# Substitutions in an antibody Fv against a Christensenella transcriptional regulator

The target was a transcriptional regulatory protein from Christensenella, possibly a single domain of it.

Target sequence: MGGWVPAIKRRKDGTFMRIMVDNLAVDIDNRTVRRGDEDIRLTAKEYEVLKYLALHKDKIVSRAELLEHVWDCDYDCFSNVVDVYIRFLRAKIDDGHQKKLIKTFRKQGYSLTA

Starting heavy and light variable domains: VH: QVQLQESGPGLVKPSETLSLTCTVSGFTYEKPYDHWVRQAPGKGLEWLGVIFDGESPEYNTPFTSRLTISVDTSKNQFSLKLSSVTAADTAVYYCARMEDRAFAHWGQGTLVTVSS VL: EIVLTQSPDFQSVTPKEKVTITCRASQSVDTWLHWYQQKPDQSPKLLIKHATTLESGIPSRFSGSGSGTDFTLTINSLEAEDAATYYCQQTEDVPLTFGQGTKLEIK

Computed backbone of the complex, before any changes:
């Protein structure tokens, strides 16, 4: 079993790694995103936010953690930029779909979960 | 068709608060999310900030201490307040709607002059 | 913050000529670069989105090209009504930023 089963794993045939959340596919190797049959074009920051949430799928990720990882901000950041990018992602991933995958946990952060 | 219209006082005294409203008509099914942009006379365009319904606003860095953007979804209105104004804040103020990451819709703009 | 630098600042052109305006970004904006036209006393008007996509209702004489850091707006046969100031804008990252503008006048 290779020691553990991470959230991202190459198939044994050498094909690319991707993370699935419901019908959302985040392809780490190619930096591409699909929901169902729809290819989704993201800016670099949108992709990095989504990738981080996908790597921690089903877990709550704090605003501070996203600021640190995606914007290289320490605890002195006072920007609401994370919330802006979550809204941008929802417009591209969740809007038009019955099942919403990006969840808000008030005072805790965000999660990508089915 | 979505239409945006800015309104508010055209003259504001130095050190006071500039207060504007953007009214959205031709109503959409989406939550309102206007950006505010301004243009000093004879100068270029400057992004001020954004808010989504039910979300916290994000402001351009020079304005974080003076700017407040809010939304009233029951009236389809967005508000901008800029405190402690100086002559440098004299500009045409626009609300603009982002579609597909570009500003596809703009209000007419309203000139605000900061003068004694 | 991503700085957009347009060139030239000003250009006086003859009708029917080809006009080229450039926009250089201080770091990559991929294709998240847009072009606006602004006539005196009017609001900006979206011409080109995503570097190359012509907005609906915009004459086909306008075109855009580029990706990454170097972008070009082209007007292939200038009309009198094209006298205006042209702005590039990036939406790759917040804060959203505009170029300083390029003013076109008709000779």
């Amino acid at each position: 079993m290779g020691g553990w089963v991470p959230a991202i794993k190459r198939r044994k045939d050498g094909t690319f790694m991707r993370i699935m959340v419901d019908n959302l596919a985040v392809d780490i190797d190619n930096r591409t995103v699909r929901r169902g049959d729809e290819d989704i074009r993201l800016t670099a920051k949108e992709y990095e936010v989504l990738k981080y949430l996908a790597l921690h799928k089903d877990k709550i990720v704090s605003r501070a953690e996203l600021l640190e990882h995606v914007w290289d901000c320490d605890y002195d950041c006072f920007s609401n930029v994370v919330d802006v990018y979550i809204r941008f992602l929802r417009a591209k991933i969740d809007d038009g779909h019955q099942k919403k995958l990006i969840k808000t946990f008030r005072k805790q952060g965000y999660s990508l979960t089915a | 068709q979505v239409q945006l219209q800015e309104s508010g006082p055209g003259l504001v005294k130095p050190s006071e608060t500039l207060s504007l409203t953007c009214t959205v008509s031709g109503f959409t099914y989406e939550k309102p999310y206007d950006h505010w942009v301004r243009q000093a006379p004879g100068k270029g365009l400057e992004w001020l900030g954004v808010i989504f319904d039910g979300e916290s606003p994000e402001y351009n860095t020079p304005f974080t201490s003076r700017l407040t953007i809010s939304v009233d979804t029951s009236k389809n209105q967005f508000s901008l307040k800029l405190s402690s104004v100086t002559a440098a804040d004299t500009a045409v103020y626009y609300c603009a709607r982002m579609e597909d990451r570009a500003f596809a819709h703009w209000g007419q703009g309203t000139l605000v002059t900061v003068s004694s | 913050e991503i700085v957009l630098t347009q060139s030239p600042d000003f250009q006086s052109v003859t009708p029917k000529e080809k006009v080229t305006i450039t926009c250089r970004a201080s770091q990559s904006v991929d294709t998240w670069l847009h072009w606006y036209q602004q006539k005196p006393d009017q609001s900006p008007k979206l011409l080109i989105k995503h570097a190359t996509t012509l907005e609906s209702g915009i004459p086909s004489r306008f075109s855009g090209s580029g990706s990454g850091t170097d972008f070009t707006l082209t007007i292939n046969s200038l009309e009198a009504e094209d006298a205006a100031t042209y702005y590039c804008q990036q939406t790759e990252d917040v804060p959203l930023t505009f170029g300083q503008g390029t003013k076109l006048e008709i000779k």

The site was largely helical. Target Val81, Val84, Tyr85 and Phe88 formed a hydrophobic patch, accompanied by the charged Arg41, Lys45, Glu46, Arg87 and Lys92.

Binding was never measured, and all structures and outcomes here are computed predictions. Each mutant was compared with the parent sequence, meaning the best design up to that point. Numbering is sequential along each chain. Antibody residues are marked heavy or light, and all others belong to the target.

## Heavy Pro57Thr and Glu58Tyr

Heavy Pro57 hydrogen-bonded to Asn80 through its backbone. Heavy Glu58 bonded to the backbone of Asn80 and Val81 and lay against both residues and Val84. Predicted binding by the double mutant trailed that of the parent sequence. No reliable pose emerged, and the effects of the two substitutions could not be separated.

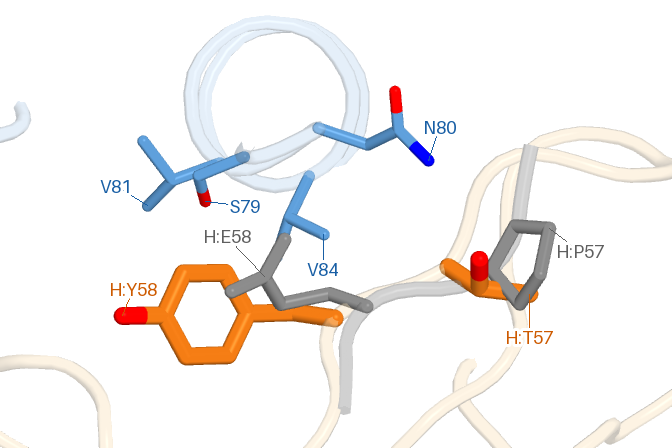
Heavy Pro57Thr and Glu58Tyr are overlaid on the parent pose near Asn80, Val81 and Val84, with old side chains gray, new ones orange and target residues blue. These views use one predicted model apiece and draw its polar contacts as dashes; only those that persist from model to model count as bonds in the text.

## Heavy Arg101Met

Heavy Arg101 formed a salt bridge with Glu46 and leaned on Phe88, close to the like charge of Lys92. With methionine there, binding was expected to decrease sharply. The complex could not be modelled with confidence, but an uncharged side chain cannot keep the salt bridge, which was the likely cost.

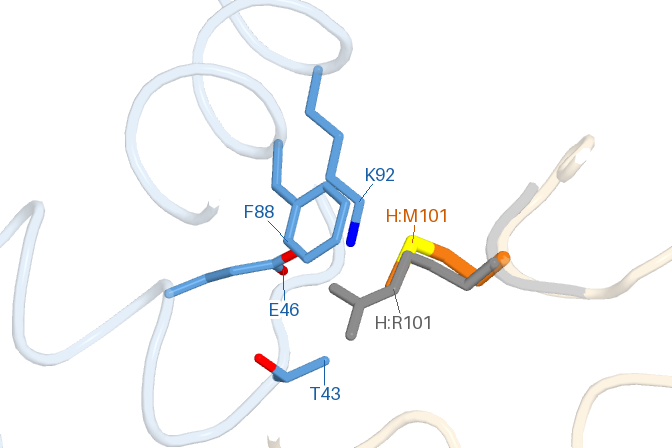
Heavy Arg101Met is overlaid on the parent pose near Glu46, Phe88 and Lys92.

## Heavy Arg101Val and light Trp32Thr

Heavy Arg101 paired with Glu46, while light Trp32 covered Arg41, Leu42 and Thr43. This mutant was predicted to bind far less tightly than the parent sequence. Its placement was uncertain, though two short side chains probably gave up both the charge pair and a broad aromatic contact.

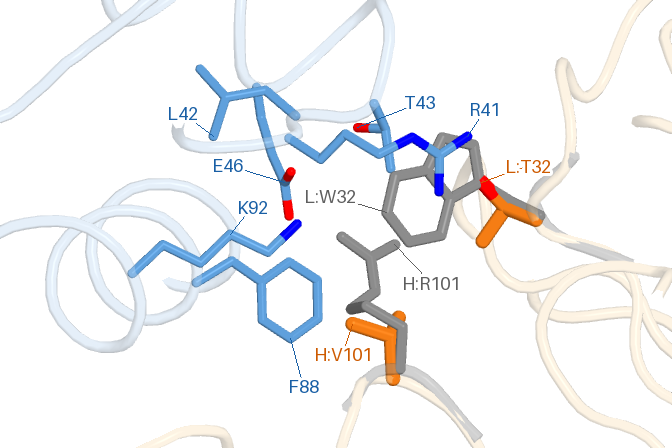
Heavy Arg101Val and light Trp32Thr are overlaid on the parent pose near Arg41, Thr43 and Glu46.

## Heavy Phe52Trp and light Asp93Phe

Heavy Phe52 nestled against Val84, Arg87 and Phe88. Light Asp93 made a salt bridge with Lys45 and a hydrogen bond to Tyr85. Following these substitutions, the target was predicted to be bound much worse. There was no dependable pose, and crowding by tryptophan, loss of the aspartate's polar contacts, or both could have been responsible.

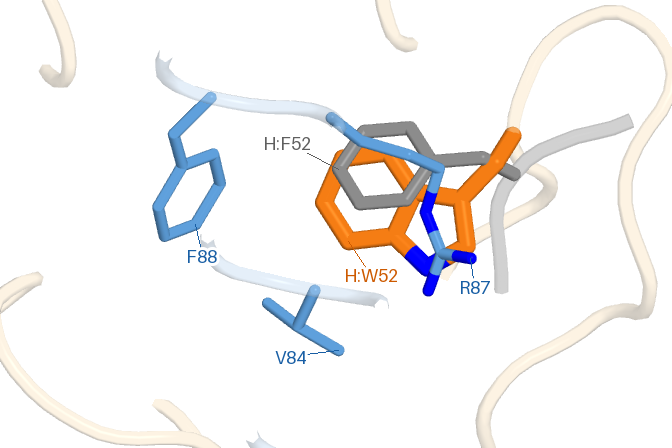
Heavy Phe52Trp is shown with Val84, Arg87 and Phe88.

## Heavy Lys31Asp

Heavy Lys31, in CDR-H1, only grazed Arg87. Computed binding by the aspartate mutant fell far behind that of the parent sequence. Its pose was unresolved, and so faint an original contact did not explain the loss.

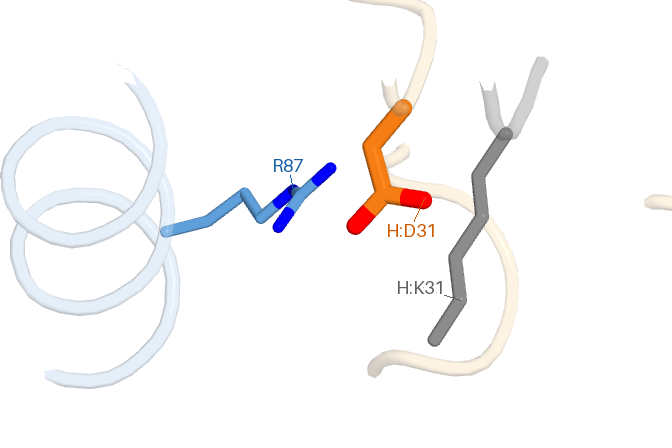
Heavy Lys31Asp is overlaid on the parent pose beside Arg87.

## Heavy Phe52Asp

The ring of heavy Phe52, in CDR-H2, touched Val84, Arg87 and Phe88. Once aspartate replaced it, binding was expected to drop steeply. No trustworthy structure resulted, but a small charged group is costly to bury and probably suited this largely nonpolar surface poorly.

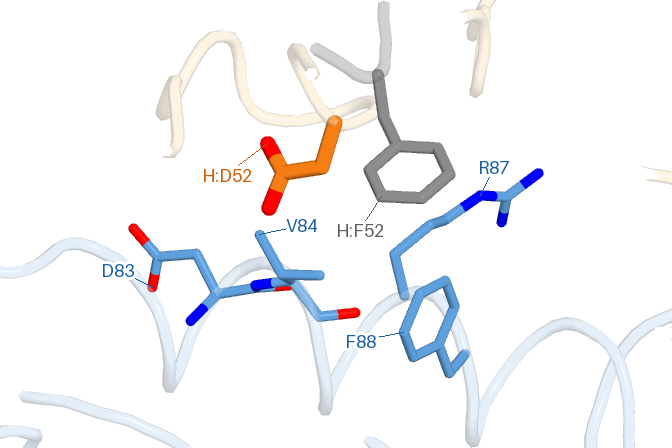
Heavy Phe52Asp is overlaid on the parent pose near Asp83, Val84, Arg87 and Phe88.

## Heavy Tyr33Phe and Arg101Lys

Heavy Tyr33 had no consistent target contact, while heavy Arg101 engaged Glu46 and Phe88. This mutant was predicted to bind more tightly and became the parent sequence.

Heavy Phe33 settled against Arg87, Phe88 and Ala91, and heavy Lys101 kept the Glu46 salt bridge. Heavy Phe52 lost touch with Phe88, and light Glu92 lost a backbone hydrogen bond to Tyr85. Removing the hydroxyl may have let the ring sit closer to the helix while lysine preserved the charge, but neither substitution was tested alone.

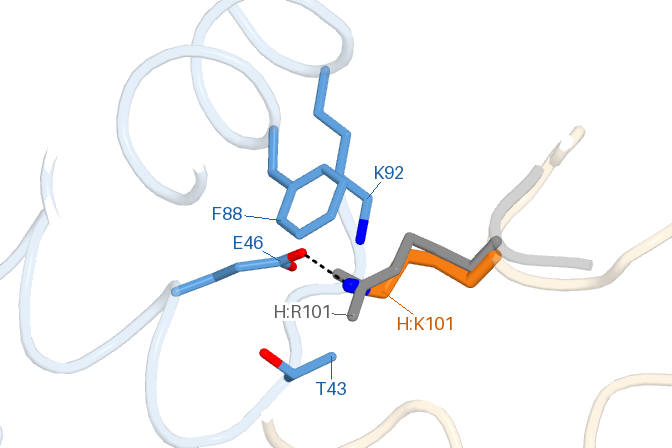
Heavy Arg101Lys is shown with Glu46, Phe88 and Lys92.

## Light Val94Ala

Light Val94, in CDR-L3, touched Val81 and Tyr85, and its backbone hydrogen-bonded to Tyr85. Following the change to alanine, the target was expected to be bound worse. The pose was uncertain, but a lone methyl group probably covered too little of the hydrophobic patch.

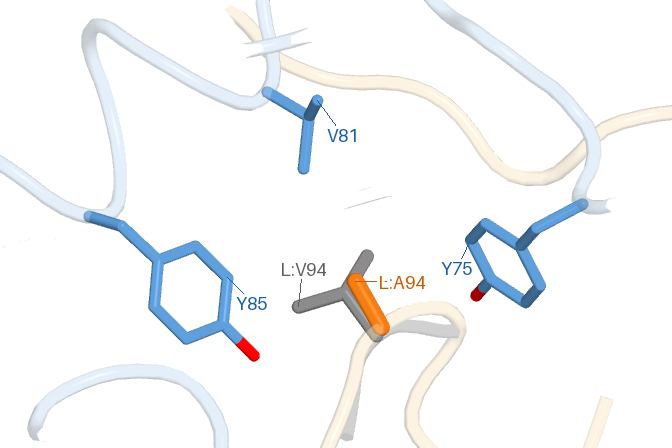
Light Val94Ala is shown with Val81 and Tyr85.

## Heavy Phe33Leu

Heavy Phe33 spanned Arg87, Phe88 and Ala91. Modelled binding by the leucine mutant fell short of that of the parent sequence. Leucine still met Arg87 and Phe88 but missed Ala91, suggesting that the ring's reach mattered.

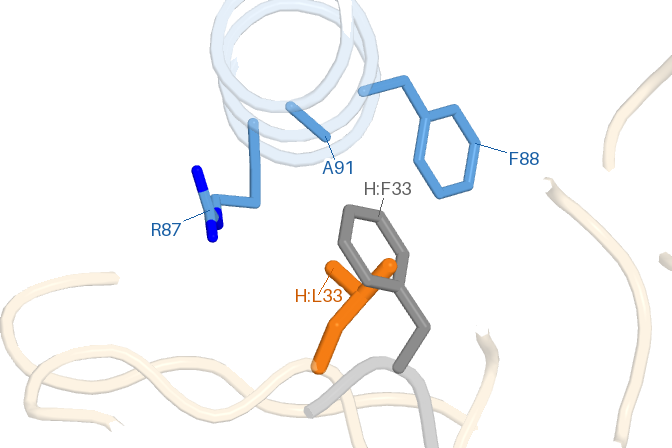
Heavy Phe33Leu is shown with Arg87, Phe88 and Ala91.

## Heavy Met98Asp

Heavy Met98, in CDR-H3, rested on Phe88. With aspartate in its place, binding was expected to stay about level, and the parent sequence was kept. Heavy Asp98 made no lasting contact, but heavy Asp100 gained a salt bridge with Lys92, and light Glu92 and light Asp93 added contacts with Lys45. These gains may have offset the loss.

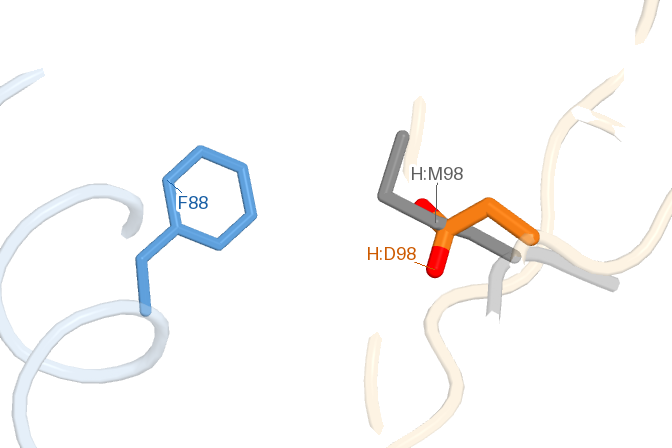
Heavy Met98Asp is shown beside Phe88.

## Light Trp32Glu

Light Trp32, in CDR-L1, lay across Arg41, Leu42 and Thr43. The glutamate mutant was predicted to bind far less tightly. It could not be placed reliably, and any attraction to Arg41 was apparently no substitute for the broad indole ring.

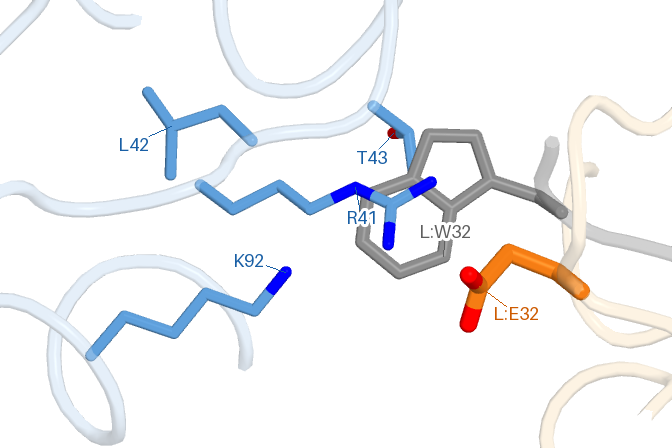
Light Trp32Glu is shown with Arg41, Leu42 and Thr43.

## Light Val94Tyr

Light Val94 sat against Val81 and Tyr85. Following the change to tyrosine, the target was predicted to be bound far worse. No clear pose emerged. Taken with the alanine mutant, this suggested a space that needed filling but could not take a long, rigid ring with a polar tip.

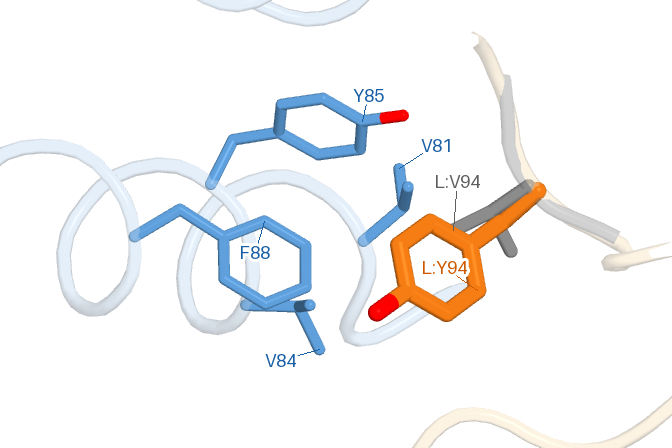
Light Val94Tyr is overlaid on the parent pose near Val81, Val84, Tyr85 and Phe88.

## Light Glu92Tyr and Asp93Thr

Light Glu92 touched Thr43 and hydrogen-bonded to the backbone of Ala44, while light Asp93 held Lys45 and Tyr85. Predicted binding by this mutant lagged far behind that of the parent sequence. Its geometry was unresolved, but removing both carboxylates plausibly spoiled the match to this positively charged stretch.

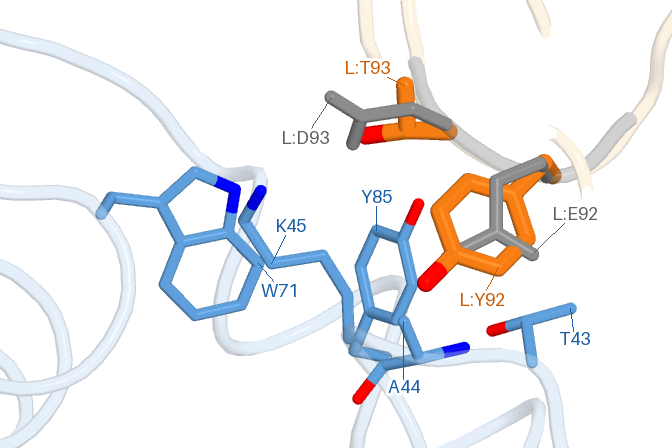
Light Glu92Tyr and Asp93Thr are overlaid on the parent pose near Thr43, Ala44, Lys45 and Tyr85.

## Light Val94Leu

Light Val94 still contacted Val81 and Tyr85. Once leucine replaced it, binding was expected to increase greatly, and this mutant became the parent sequence.

Light Leu94 stayed against Tyr85 and kept the backbone hydrogen bond, but it no longer met Val81, and heavy Glu58 lost contact with Val84. These contacts did not explain the gain. A slightly larger aliphatic side chain may simply have fitted best, with alanine too small and tyrosine too bulky.

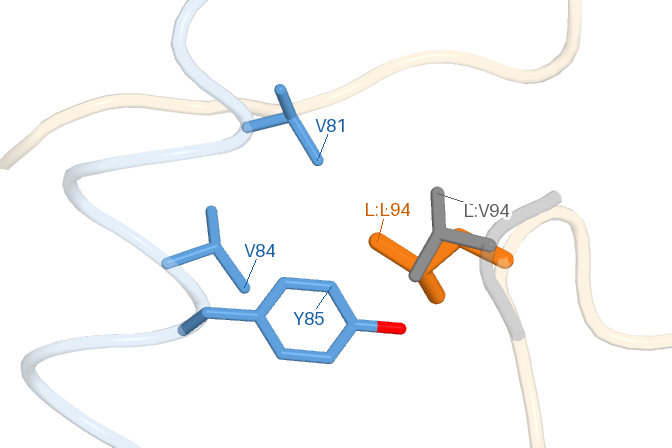
Light Val94Leu is shown with Val81, Val84 and Tyr85.

## Heavy Lys31Tyr

Heavy Lys31 now hydrogen-bonded to Arg87 through its backbone. The tyrosine mutant was predicted to bind less tightly. The ring reached Arg87, Arg90, Ala91, Asp94 and Asp95, and heavy Glu30 gained a salt bridge with target Lys100. However, heavy Glu58 lost Val81, and light Leu94 lost its hydrogen bond to Tyr85. New contacts at the edge may have come at the expense of more valuable central ones.

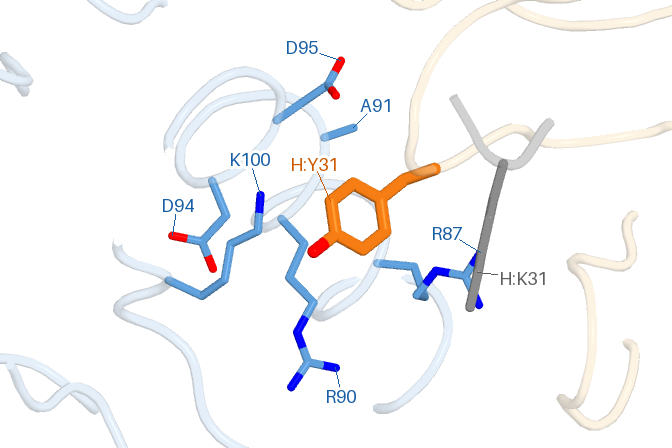
Heavy Lys31Tyr is shown with target Arg87, Arg90, Ala91, Asp94 and Asp95.

## Heavy Ser56Tyr and Lys101Ser

Heavy Ser56 touched Asn80 and hydrogen-bonded to Asp83, while heavy Lys101 paired with Glu46 and lay along Lys92. Following both substitutions, the target was expected to be bound much worse. The pose was unreliable. Losing the Glu46 salt bridge was a likely cause, as with methionine earlier, though the tyrosine may have contributed.

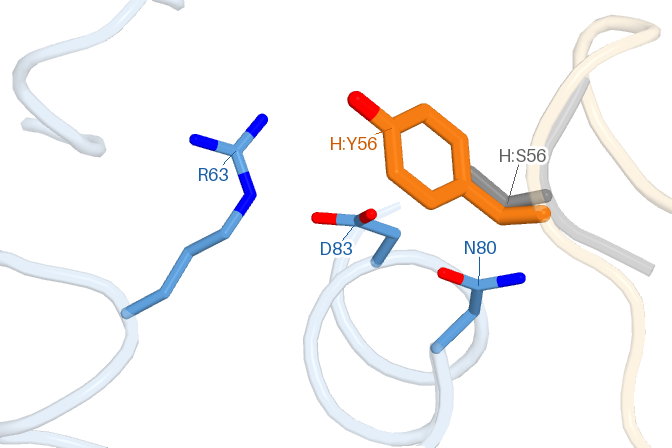
Heavy Ser56Tyr is overlaid on the parent pose near Arg63, Asn80 and Asp83.

## Heavy Glu58Tyr

Heavy Glu58 hydrogen-bonded to Ser79 and the backbone of Asn80, and it touched Val81. Predicted binding by the tyrosine mutant surpassed that of the parent sequence, and the substitution was carried forward.

The ring lay over Val81 and Val84, and light Leu94 also reached Val84. Covering these valines was probably worth more than the glutamate's hydrogen bonds. The earlier loss in combination with heavy Pro57Thr could have reflected either the missing proline or the different parent sequence.

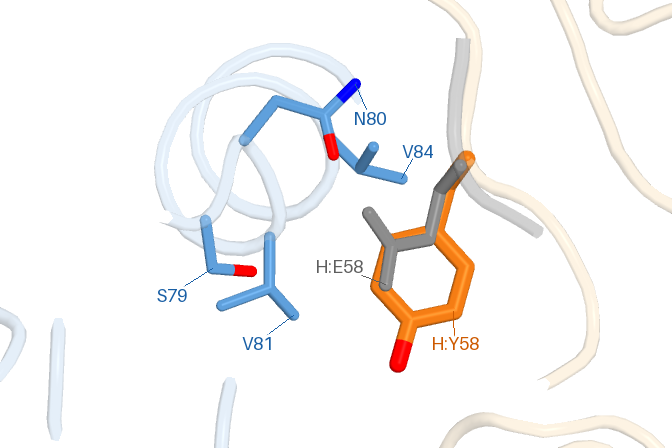
Heavy Glu58Tyr is shown with Ser79, Asn80, Val81 and Val84.

## Heavy Ser56Tyr

Heavy Ser56 now only brushed Asn80. With tyrosine there, binding was expected to decrease. The ring met Asp83, but heavy Tyr58 and light Leu94 both lost Val84, suggesting that the added bulk nudged the antibody away from the hydrophobic patch.

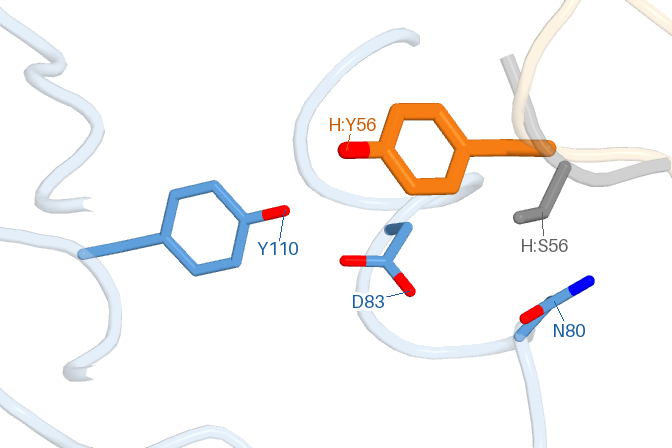
Heavy Ser56Tyr is shown with Asn80, Asp83 and Tyr110.

## The resulting design

The best design combined heavy Tyr33Phe, heavy Glu58Tyr, heavy Arg101Lys and light Val94Leu. It was predicted to bind far better than the starting Fv, and its interface was modelled with confidence.

Final sequence: VH: QVQLQESGPGLVKPSETLSLTCTVSGFTYEKPFDHWVRQAPGKGLEWLGVIFDGESPYYNTPFTSRLTISVDTSKNQFSLKLSSVTAADTAVYYCARMEDKAFAHWGQGTLVTVSS VL: EIVLTQSPDFQSVTPKEKVTITCRASQSVDTWLHWYQQKPDQSPKLLIKHATTLESGIPSRFSGSGSGTDFTLTINSLEAEDAATYYCQQTEDLPLTFGQGTKLEIK

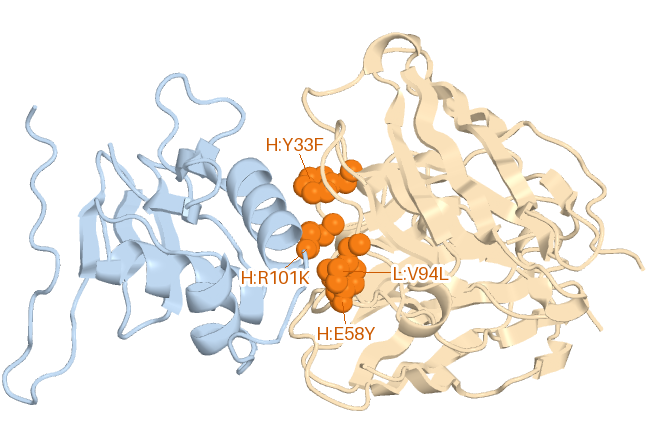
The whole complex is shown with the target pale blue, the antibody pale orange and the substituted side chains as orange spheres.

## What this target wants from a binder

The predictions favored hydrophobic cover along the target helix from Val81 to Ala91. This came from aromatic rings at heavy 33, 52 and 58 and a medium-sized aliphatic side chain, leucine, at light 94. Backbone hydrogen bonds to Asn80, Tyr85 and Arg87 accompanied that cover.

Around it, they favored a positive charge at heavy 101 for Glu46, tryptophan at light 32 over Arg41 to Thr43, and acidic residues at light 92 and 93 facing Ala44 and Lys45. Lysine at heavy 31 and serine at heavy 56 were best left alone, whereas heavy 98 tolerated aspartate.

The predictions argued against neutralizing heavy 101, exchanging interface rings for acids, and placing a very small or very bulky residue at light 94. They also disfavored large rings at the rim that gained contacts there while loosening those at the center.